# Reading a nanobody interface on a head-tail adaptor protein

The target is a head-tail adaptor protein from the Terrabacteria group, possibly a single domain of it. The binder is a 118-residue nanobody, numbered sequentially along its chain rather than by an antibody scheme.

Target sequence: MGYFTNLLTQRAVLKTVNGSDSDGRPNIIALDEIDCRIEFKHSLTVNSQGQELTSSGRLYTESVVKVDDILEIKDKEFKVINVNPYYPLADSICAVNEVYFA

Starting binder: QVQLVESGGGLVQPGGSLRLSCAASGFTFSRYSMNWYRQVPGQGLEWVTSIGRTGYTSYADSVKGRFTVSRDNPKSTVSLQMNSLKPEDTGVYYCMAINKSPNPREHWGQGTQVTVSS

Predicted starting complex, target first:
Amino acid sequence: MGYFTNLLTQRAVLKTVNGSDSDGRPNIIALDEIDCRIEFKHSLTVNSQGQELTSSGRLYTESVVKVDDILEIKDKEFKVINVNPYYPLADSICAVNEVYFA
Amino acid sequence: QVQLVESGGGLVQPGGSLRLSCAASGFTFSRYSMNWYRQVPGQGLEWVTSIGRTGYTSYADSVKGRFTVSRDNPKSTVSLQMNSLKPEDTGVYYCMAINKSPNPREHWGQGTQVTVSS
């Protein structure tokens, strides 16, 4: 994992979600490709409510991502379960989002 | 000036085809993912399809197999081929250009009317 934006050389598809439809399926309202760095590793993350969640992986991106958005990576879909903003150690003017997905 | 202009809408019989085009200017088109939406009478705005910067495509279930999105970066256009049209496809179709990083930008067109009537 790098704290430098020039290490965000991978791509993922971000599907922005707003609620669910009547069948309980995510209501997709936009799609974009985002620059990121992806790590597939089962790990624990703690959300803002103090709940421990098990993730399938995490990624770093400068893109805006919200919990419940959908990430497509190598034709597989994952739900965003937690997002932590992170500021690199240098004189950073940009946050890098640490995004956990399952 | 940023501009997206849709064209190609019109009246068509059920089972027919239309090809919509969206011409972009005033921004670096190749850096944006392109989305199509429709406003169906009596409903909110519905996402229809997207094509990413690298050509990745995704479709709403209601249009899969009937609609095909494509882009031409040298001409700064995105196109929507709509086949086997149904009355339920009637609405105003909008293109939208998006980039979520790091300063999110959305640019919207004015829409083009598609009417599918028997």

The site centers on an exposed target strand, I28 to D35, flanked by strand residues R11 to T16 and the loop E62 to V64. The binder's S33, N35 and Y37 hydrogen-bond to that strand's backbone, while CDR2 gathers around target E33 and CDR3 reaches from D32 to V64.

All structures and outcomes here are computed predictions, not measurements. Each mutant is built on, and compared with, the best design so far, called the baseline. Mutations always refer to the binder.

## N35F, G52P, Y56F and S101I

N35 hydrogen-bonds to the target's L31 backbone, G52 grazes E33, and S101 rests on S63. Y56 covers target V13 and L31 and hydrogen-bonds to E72. With these four mutations, predicted affinity falls sharply.

No reliable pose emerges. The phenylalanines cannot make the old side-chain hydrogen bonds, but any of the mutations could be responsible.

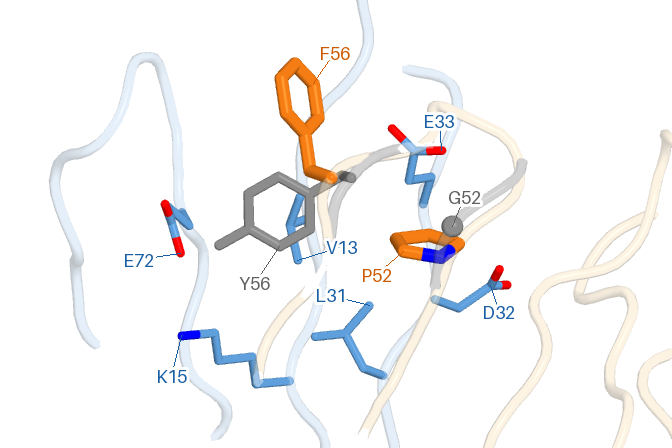
Y56F and G52P, overlaid on the baseline pose near target V13, L31, E33 and E72, with old side chains gray, new ones orange and target residues blue. Here and below, any dashes link polar atoms that lie close in one sampled model; a bond that most other predictions lack is treated as absent in the text.

## T54F and S58L

In CDR2, T54 hydrogen-bonds to target E33, and S58 only brushes K15 and L31. This mutant is predicted to far outperform the baseline, and replaces it.

F54 lies against target R11 and E33, keeping its backbone hydrogen bond to E33, while L58 packs against K15 and L31. Binder G55 and Y56 also gain hydrogen bonds. Both larger side chains probably help by covering the nonpolar stems of charged residues, though their shares cannot be separated.

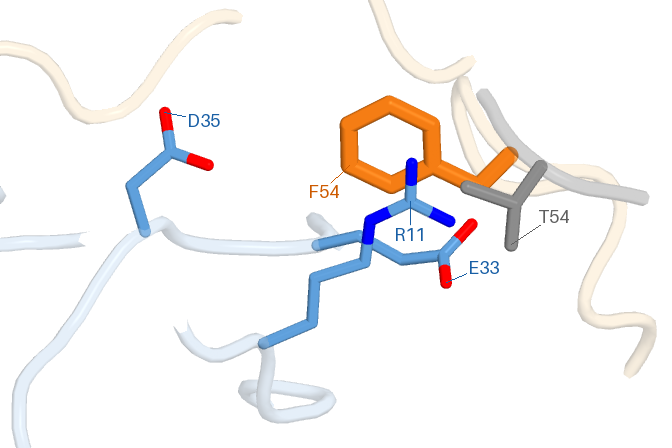
T54F beside target R11, E33 and D35.

## S33T, G55W, Y56E and P102Y

S33 hydrogen-bonds to target D32 and E33, and G55 to E33. Y56 spans V13, K15, L31, E33 and E72, while P102 touches E62 and C94. The computed verdict is much weaker binding.

The model finds no dependable pose. A glutamate between target E33 and E72 may be repelled, and tryptophan may not fit where glycine sat.

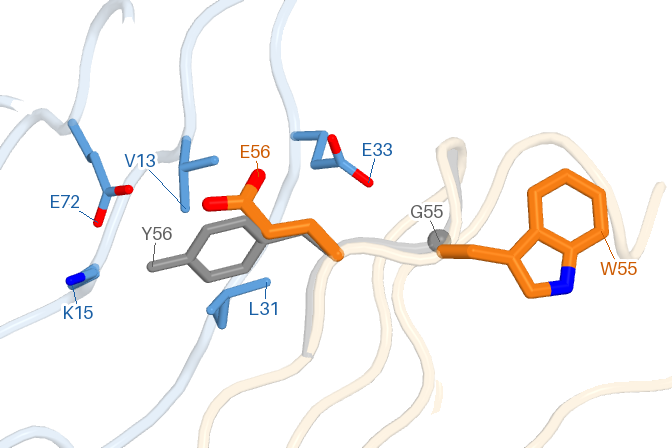
Y56E and G55W, overlaid on the baseline pose near target V13, K15, E33 and E72.

## F54S, L58A, N99T and P102Y

F54 covers target R11 and E33, L58 covers K15 and L31, N99 grazes D32, and P102 meets E62 and C94. Affinity is estimated to be far below the baseline's.

S54 hydrogen-bonds to E33 but leaves R11, and A58 scarcely reaches L31. T99 stays marginal, while Y102 reaches target M1 and G2. The lost CDR2 packing plausibly outweighs those new contacts.

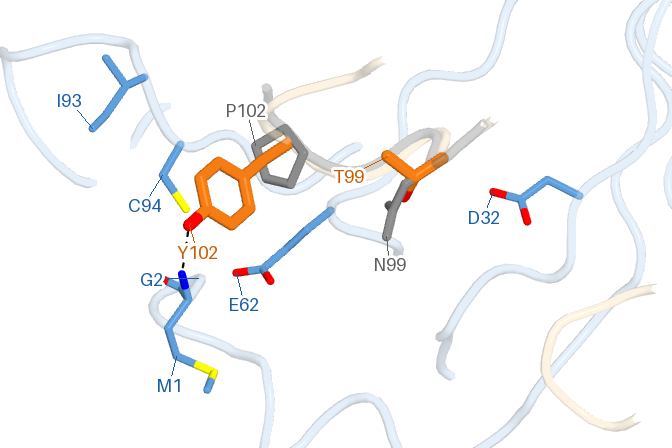
P102Y and N99T near target M1, G2, D32 and E62.

## S33V, Y56H, L58I and M96A

S33 hydrogen-bonds to the target's central strand, Y56 and L58 share K15 and L31, and M96 has no lasting target contact. These mutations lower predicted affinity steeply.

There is no trustworthy pose to inspect. Valine lacks the hydroxyl of S33 and histidine is shorter than tyrosine, so several causes are possible.

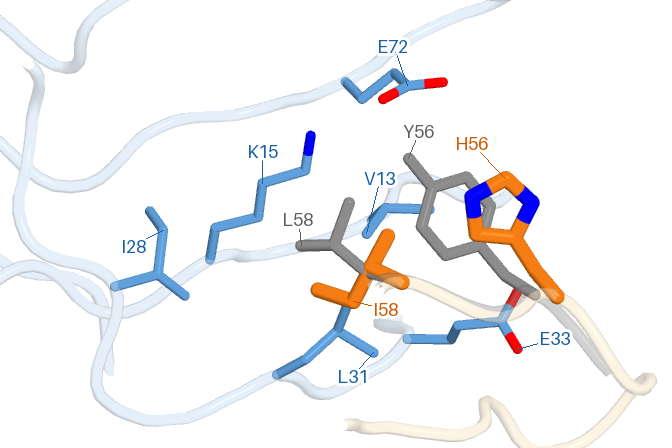
Y56H and L58I, overlaid on the baseline pose near target K15, L31 and E72.

## K100L

In CDR3, K100 lies across target L14, D32 and V64, and its backbone hydrogen-bonds to D32, S63 and V64. The mutant is predicted to underperform the baseline.

Leucine keeps the backbone bonds to D32 and V64, but loses the one to S63 and the packing on L14 and V64. Lysine's reach, and perhaps its charge near D32, seem useful in this loop.

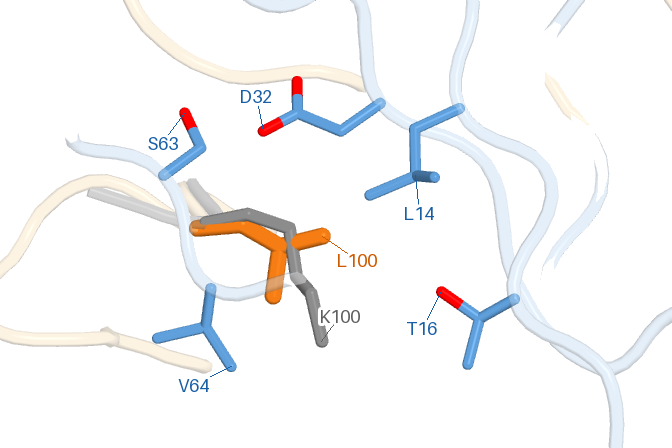
K100L among target L14, D32, S63 and V64.

## K100I

The same lysine, stretched over target L14, D32 and V64, now becomes isoleucine. The prediction is greatly weakened binding.

Unlike leucine, isoleucine yields no credible pose. It branches right beside the backbone, which may disturb the main-chain hydrogen bonds made here.

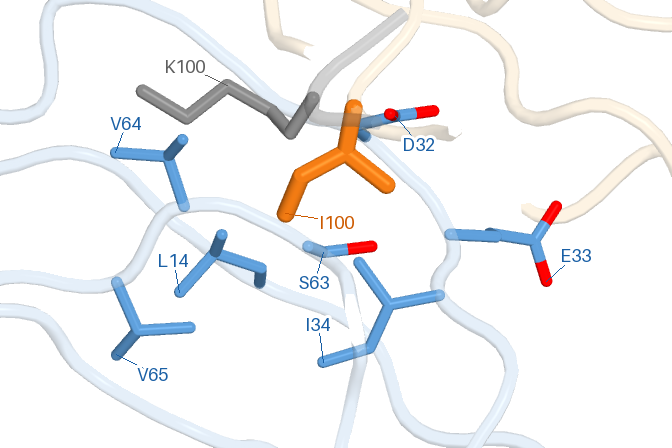
K100I, overlaid on the baseline pose near target L14, D32 and V64.

## R53Y

R53 in CDR2 hydrogen-bonds to target E33 and forms a salt bridge with D35. The tyrosine mutant's estimated affinity is much lower than the baseline's.

No convincing pose is found. Since this is a single mutation, it suggests that the acidic run of D32, E33 and D35 favors a flexible, positive side chain here.

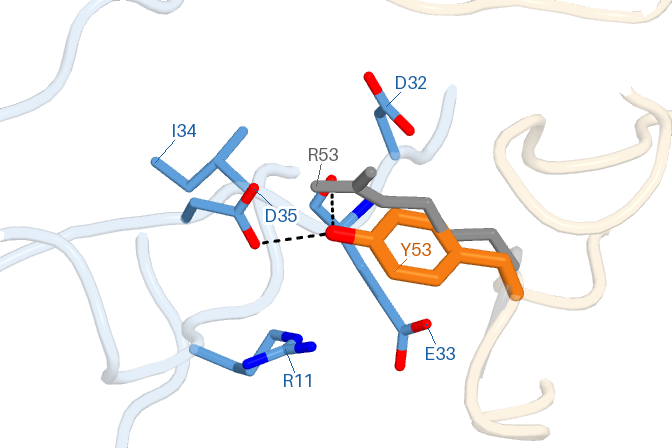
R53Y near target D32, E33 and D35.

## F54Y

F54 rests on target R11 and E33. When it becomes tyrosine, predicted affinity rises, and this mutant is the new baseline.

The ring keeps its packing, and the added hydroxyl hydrogen-bonds to target D35, a likely source of the gain. Neighbors also adjust: binder R53 moves its salt bridge from D35 to D32, and Y56 lets go of K15.

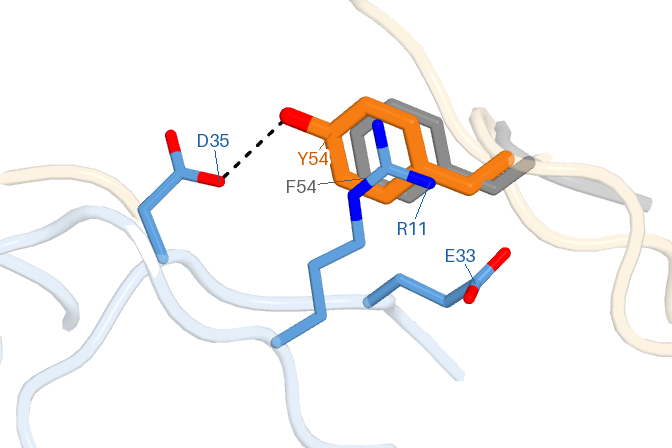
F54Y beside target R11, E33 and D35.

## Y54E, N99Y, K100I and S101F

Y54 contacts target R11, E33 and D35, and K100 contacts L14, D32 and V64. N99 and S101 hardly touch the target. The mutant is predicted to trail the baseline badly.

No reliable pose forms. K100I was already damaging alone, and E54 would bring negative charge to an acidic strand. We learn little about positions 99 and 101.

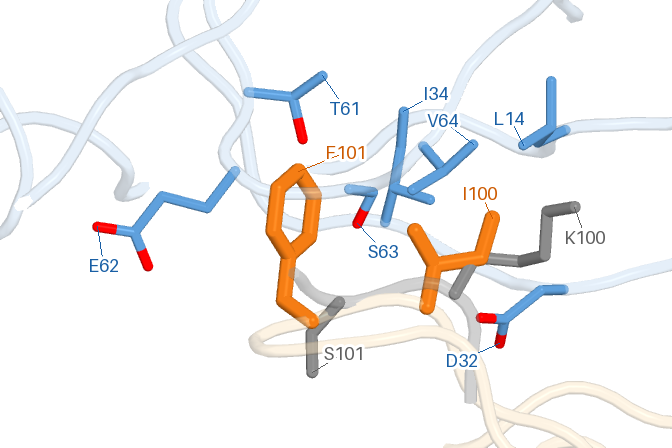
K100I and S101F, overlaid on the baseline pose near target D32, E62, S63 and V64.

## Y54F and Y56K

Y54 hydrogen-bonds to target D35, while Y56 covers V13, L31, E33 and E72. The computed result is a large loss of binding.

F54 gives up the D35 bond. K56 forms a salt bridge with E72 but no longer packs on L31. Undoing the earlier gain may explain part of the drop, and the rest suggests that a charge pair is a poor substitute for the ring at 56.

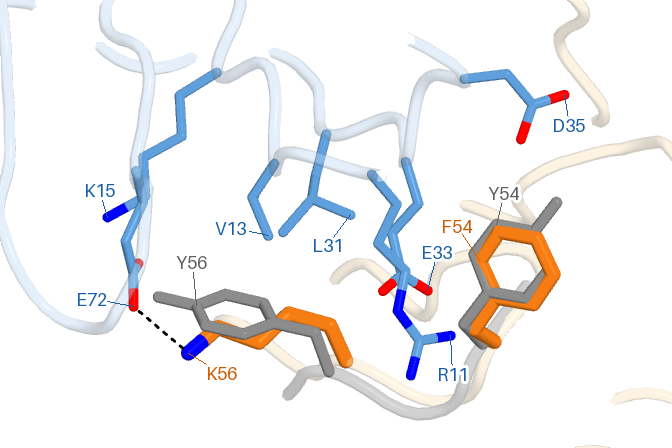
Y56K and Y54F near target R11, L31, D35 and E72.

## I98L, K100L, S101K and P102Y

All four lie in CDR3. I98 packs against target D32, K100 against L14 and D32, and P102 against E62, while S101 skims the E62 loop. Estimated affinity exceeds the baseline's, so all four are carried forward.

K101 forms a salt bridge with target E62. Y102 packs against G2, E62 and C94 and hydrogen-bonds to G2, T5 and E62. L98 makes little contact, and L100 keeps its backbone bonds. K100L was unfavorable alone, so the new contacts at 101 and 102 may compensate, though no mutant isolates them.

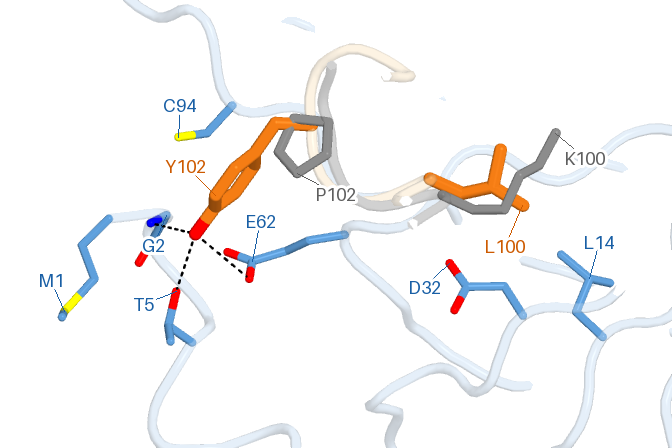
K100L and P102Y near target G2, T5, D32, E62 and C94.

## S50Y, L58I, L100D and Y102L

S50 and L58 touch target L31, L100 sits on D32, and Y102 links G2, T5, E62 and C94. Together these mutations sharply reduce predicted affinity.

The pose cannot be determined with confidence. D100 would face another aspartate, Y50 may crowd L31, and L102 lacks a hydroxyl. Each is a plausible cost.

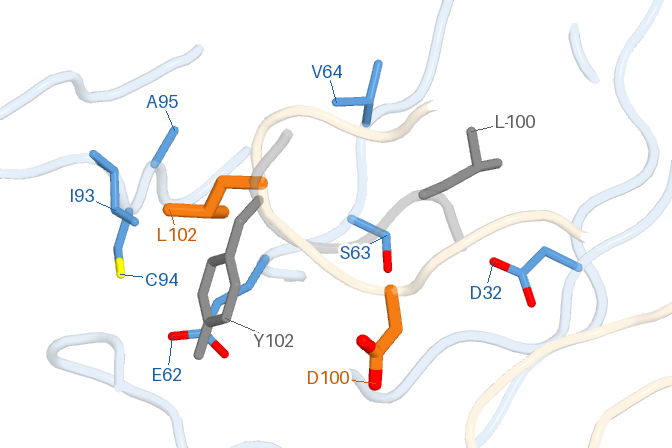
Y102L and L100D, overlaid on the baseline pose near target D32, E62 and C94.

## G52R, R53Q, Y56S and L98Y

G52 and L98 lightly touch the central strand, R53 pairs with target D32, and Y56 covers V13 and L31. The mutant is predicted to fall far short of the baseline.

Again, no dependable pose appears. The mutations remove a salt bridge and a well-packed ring while adding bulk near the strand, and we cannot apportion the loss.

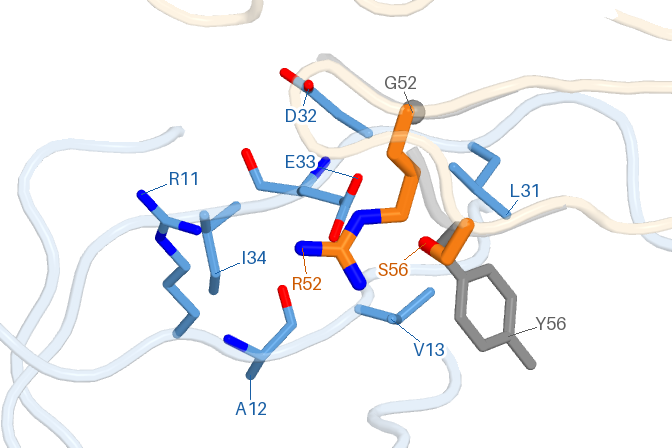
Y56S and G52R, overlaid on the baseline pose near target V13, L31, D32 and E33.

## Y54F and T57R

Y54 packs on target R11 and E33 and hydrogen-bonds to D35, whereas T57 makes no stable contact. Computed binding is about unchanged, and the baseline stays.

F54 keeps the packing, and R57 does not engage the target. The hydroxyl's bond is lost, but binder R53 picks up a salt bridge with D35, perhaps compensating. The hydroxyl's value therefore seems to depend on context.

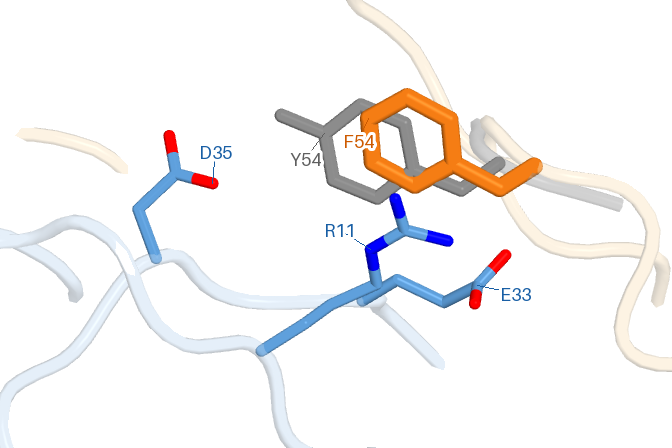
Y54F beside target R11, E33 and D35.

## Y54Q

Here the tyrosine facing target R11, E33 and D35 changes alone. The mutant's affinity is estimated to be lower than the baseline's.

Glutamine still touches R11 and E33 but misses D35, and binder Y56 loses its backbone bond to E33. R53 again takes up D35, so the likely difference from phenylalanine is the ring's broad, rigid surface.

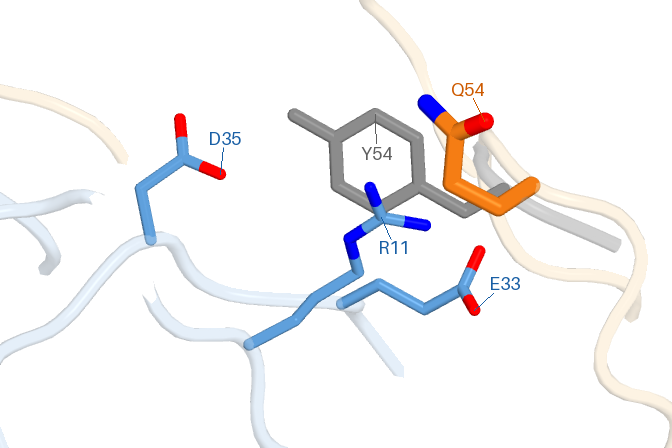
Y54Q beside target R11, E33 and D35.

## N103G

N103 in CDR3 only grazes target I93. With glycine there, predicted affinity holds, and the baseline is kept.

G103 brushes target V64, and packing on V64 passes from binder P104 to L100. The asparagine side chain appears to contribute little.

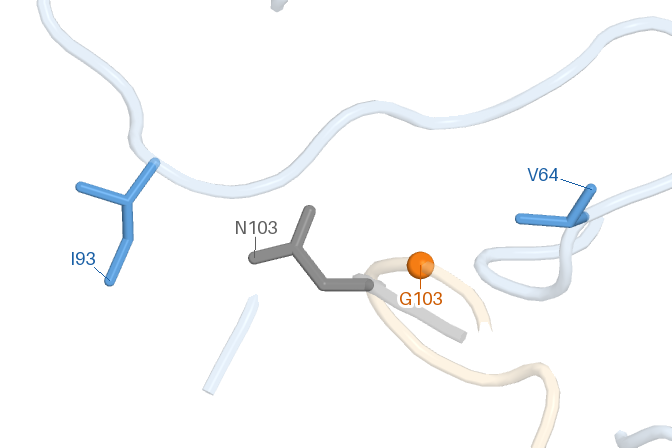
N103G near target V64 and I93.

## Y54S, L100K, K101V and Y102G

Y54 covers target R11 and E33, L100 sits on D32, K101 pairs with E62, and Y102 reaches G2, T5 and C94. The mutant is predicted to underperform the baseline.

K100 regains target L14 and V64 and hydrogen-bonds to T16. However, S54 leaves R11, V101 loses the salt bridge, and G102 keeps only a backbone bond to E62. Those losses probably outweigh the restored lysine.

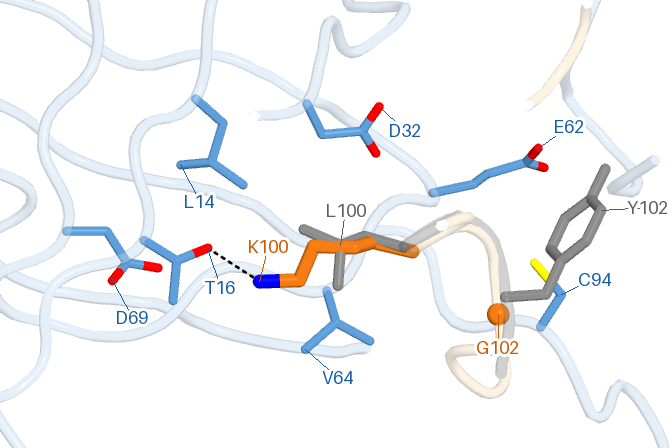
L100K and Y102G near target L14, T16, D32, E62 and C94.

## The resulting design

The best design carries T54Y, S58L, I98L, K100L, S101K and P102Y. It is predicted to bind far better than the start, with a confidently modelled interface.

Final binder: QVQLVESGGGLVQPGGSLRLSCAASGFTFSRYSMNWYRQVPGQGLEWVTSIGRYGYTLYADSVKGRFTVSRDNPKSTVSLQMNSLKPEDTGVYYCMALNLKYNPREHWGQGTQVTVSS

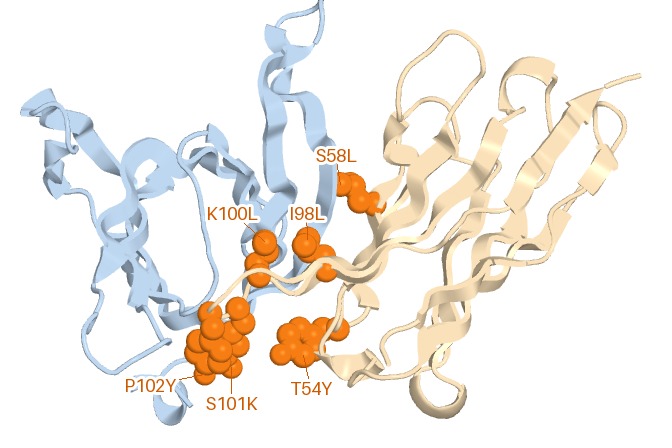
The whole final complex, with the target pale blue, the binder pale orange and side chains that differ from the start as orange spheres.

## What this target wants

The predictions favor a binder that follows the target's exposed strand, with S33, N35 and Y37 hydrogen-bonding to its backbone. In CDR2, they favor arginine at 53 beside target D32 and D35, and an aromatic ring at 54 over R11 and E33, with tyrosine matching or beating phenylalanine. Tyrosine at 56 and leucine at 58 cover the patch around target V13, K15 and L31, although neither was varied alone.

In CDR3, position 100 needs to keep its backbone bonds to target D32 and V64. Lysine is preferred in the single comparisons, and leucine is workable alongside lysine at 101 and tyrosine at 102, which engage E62 and the target's N-terminus. Positions 57 and 103 appear tolerant.

The predictions argue against isoleucine at 100, tyrosine at 53 and loss of the ring at 54. Less certainly, because these changes came in groups, they disfavor replacing Y56, adding bulk at 50, 52 or 55, and placing acidic side chains against this already acidic site.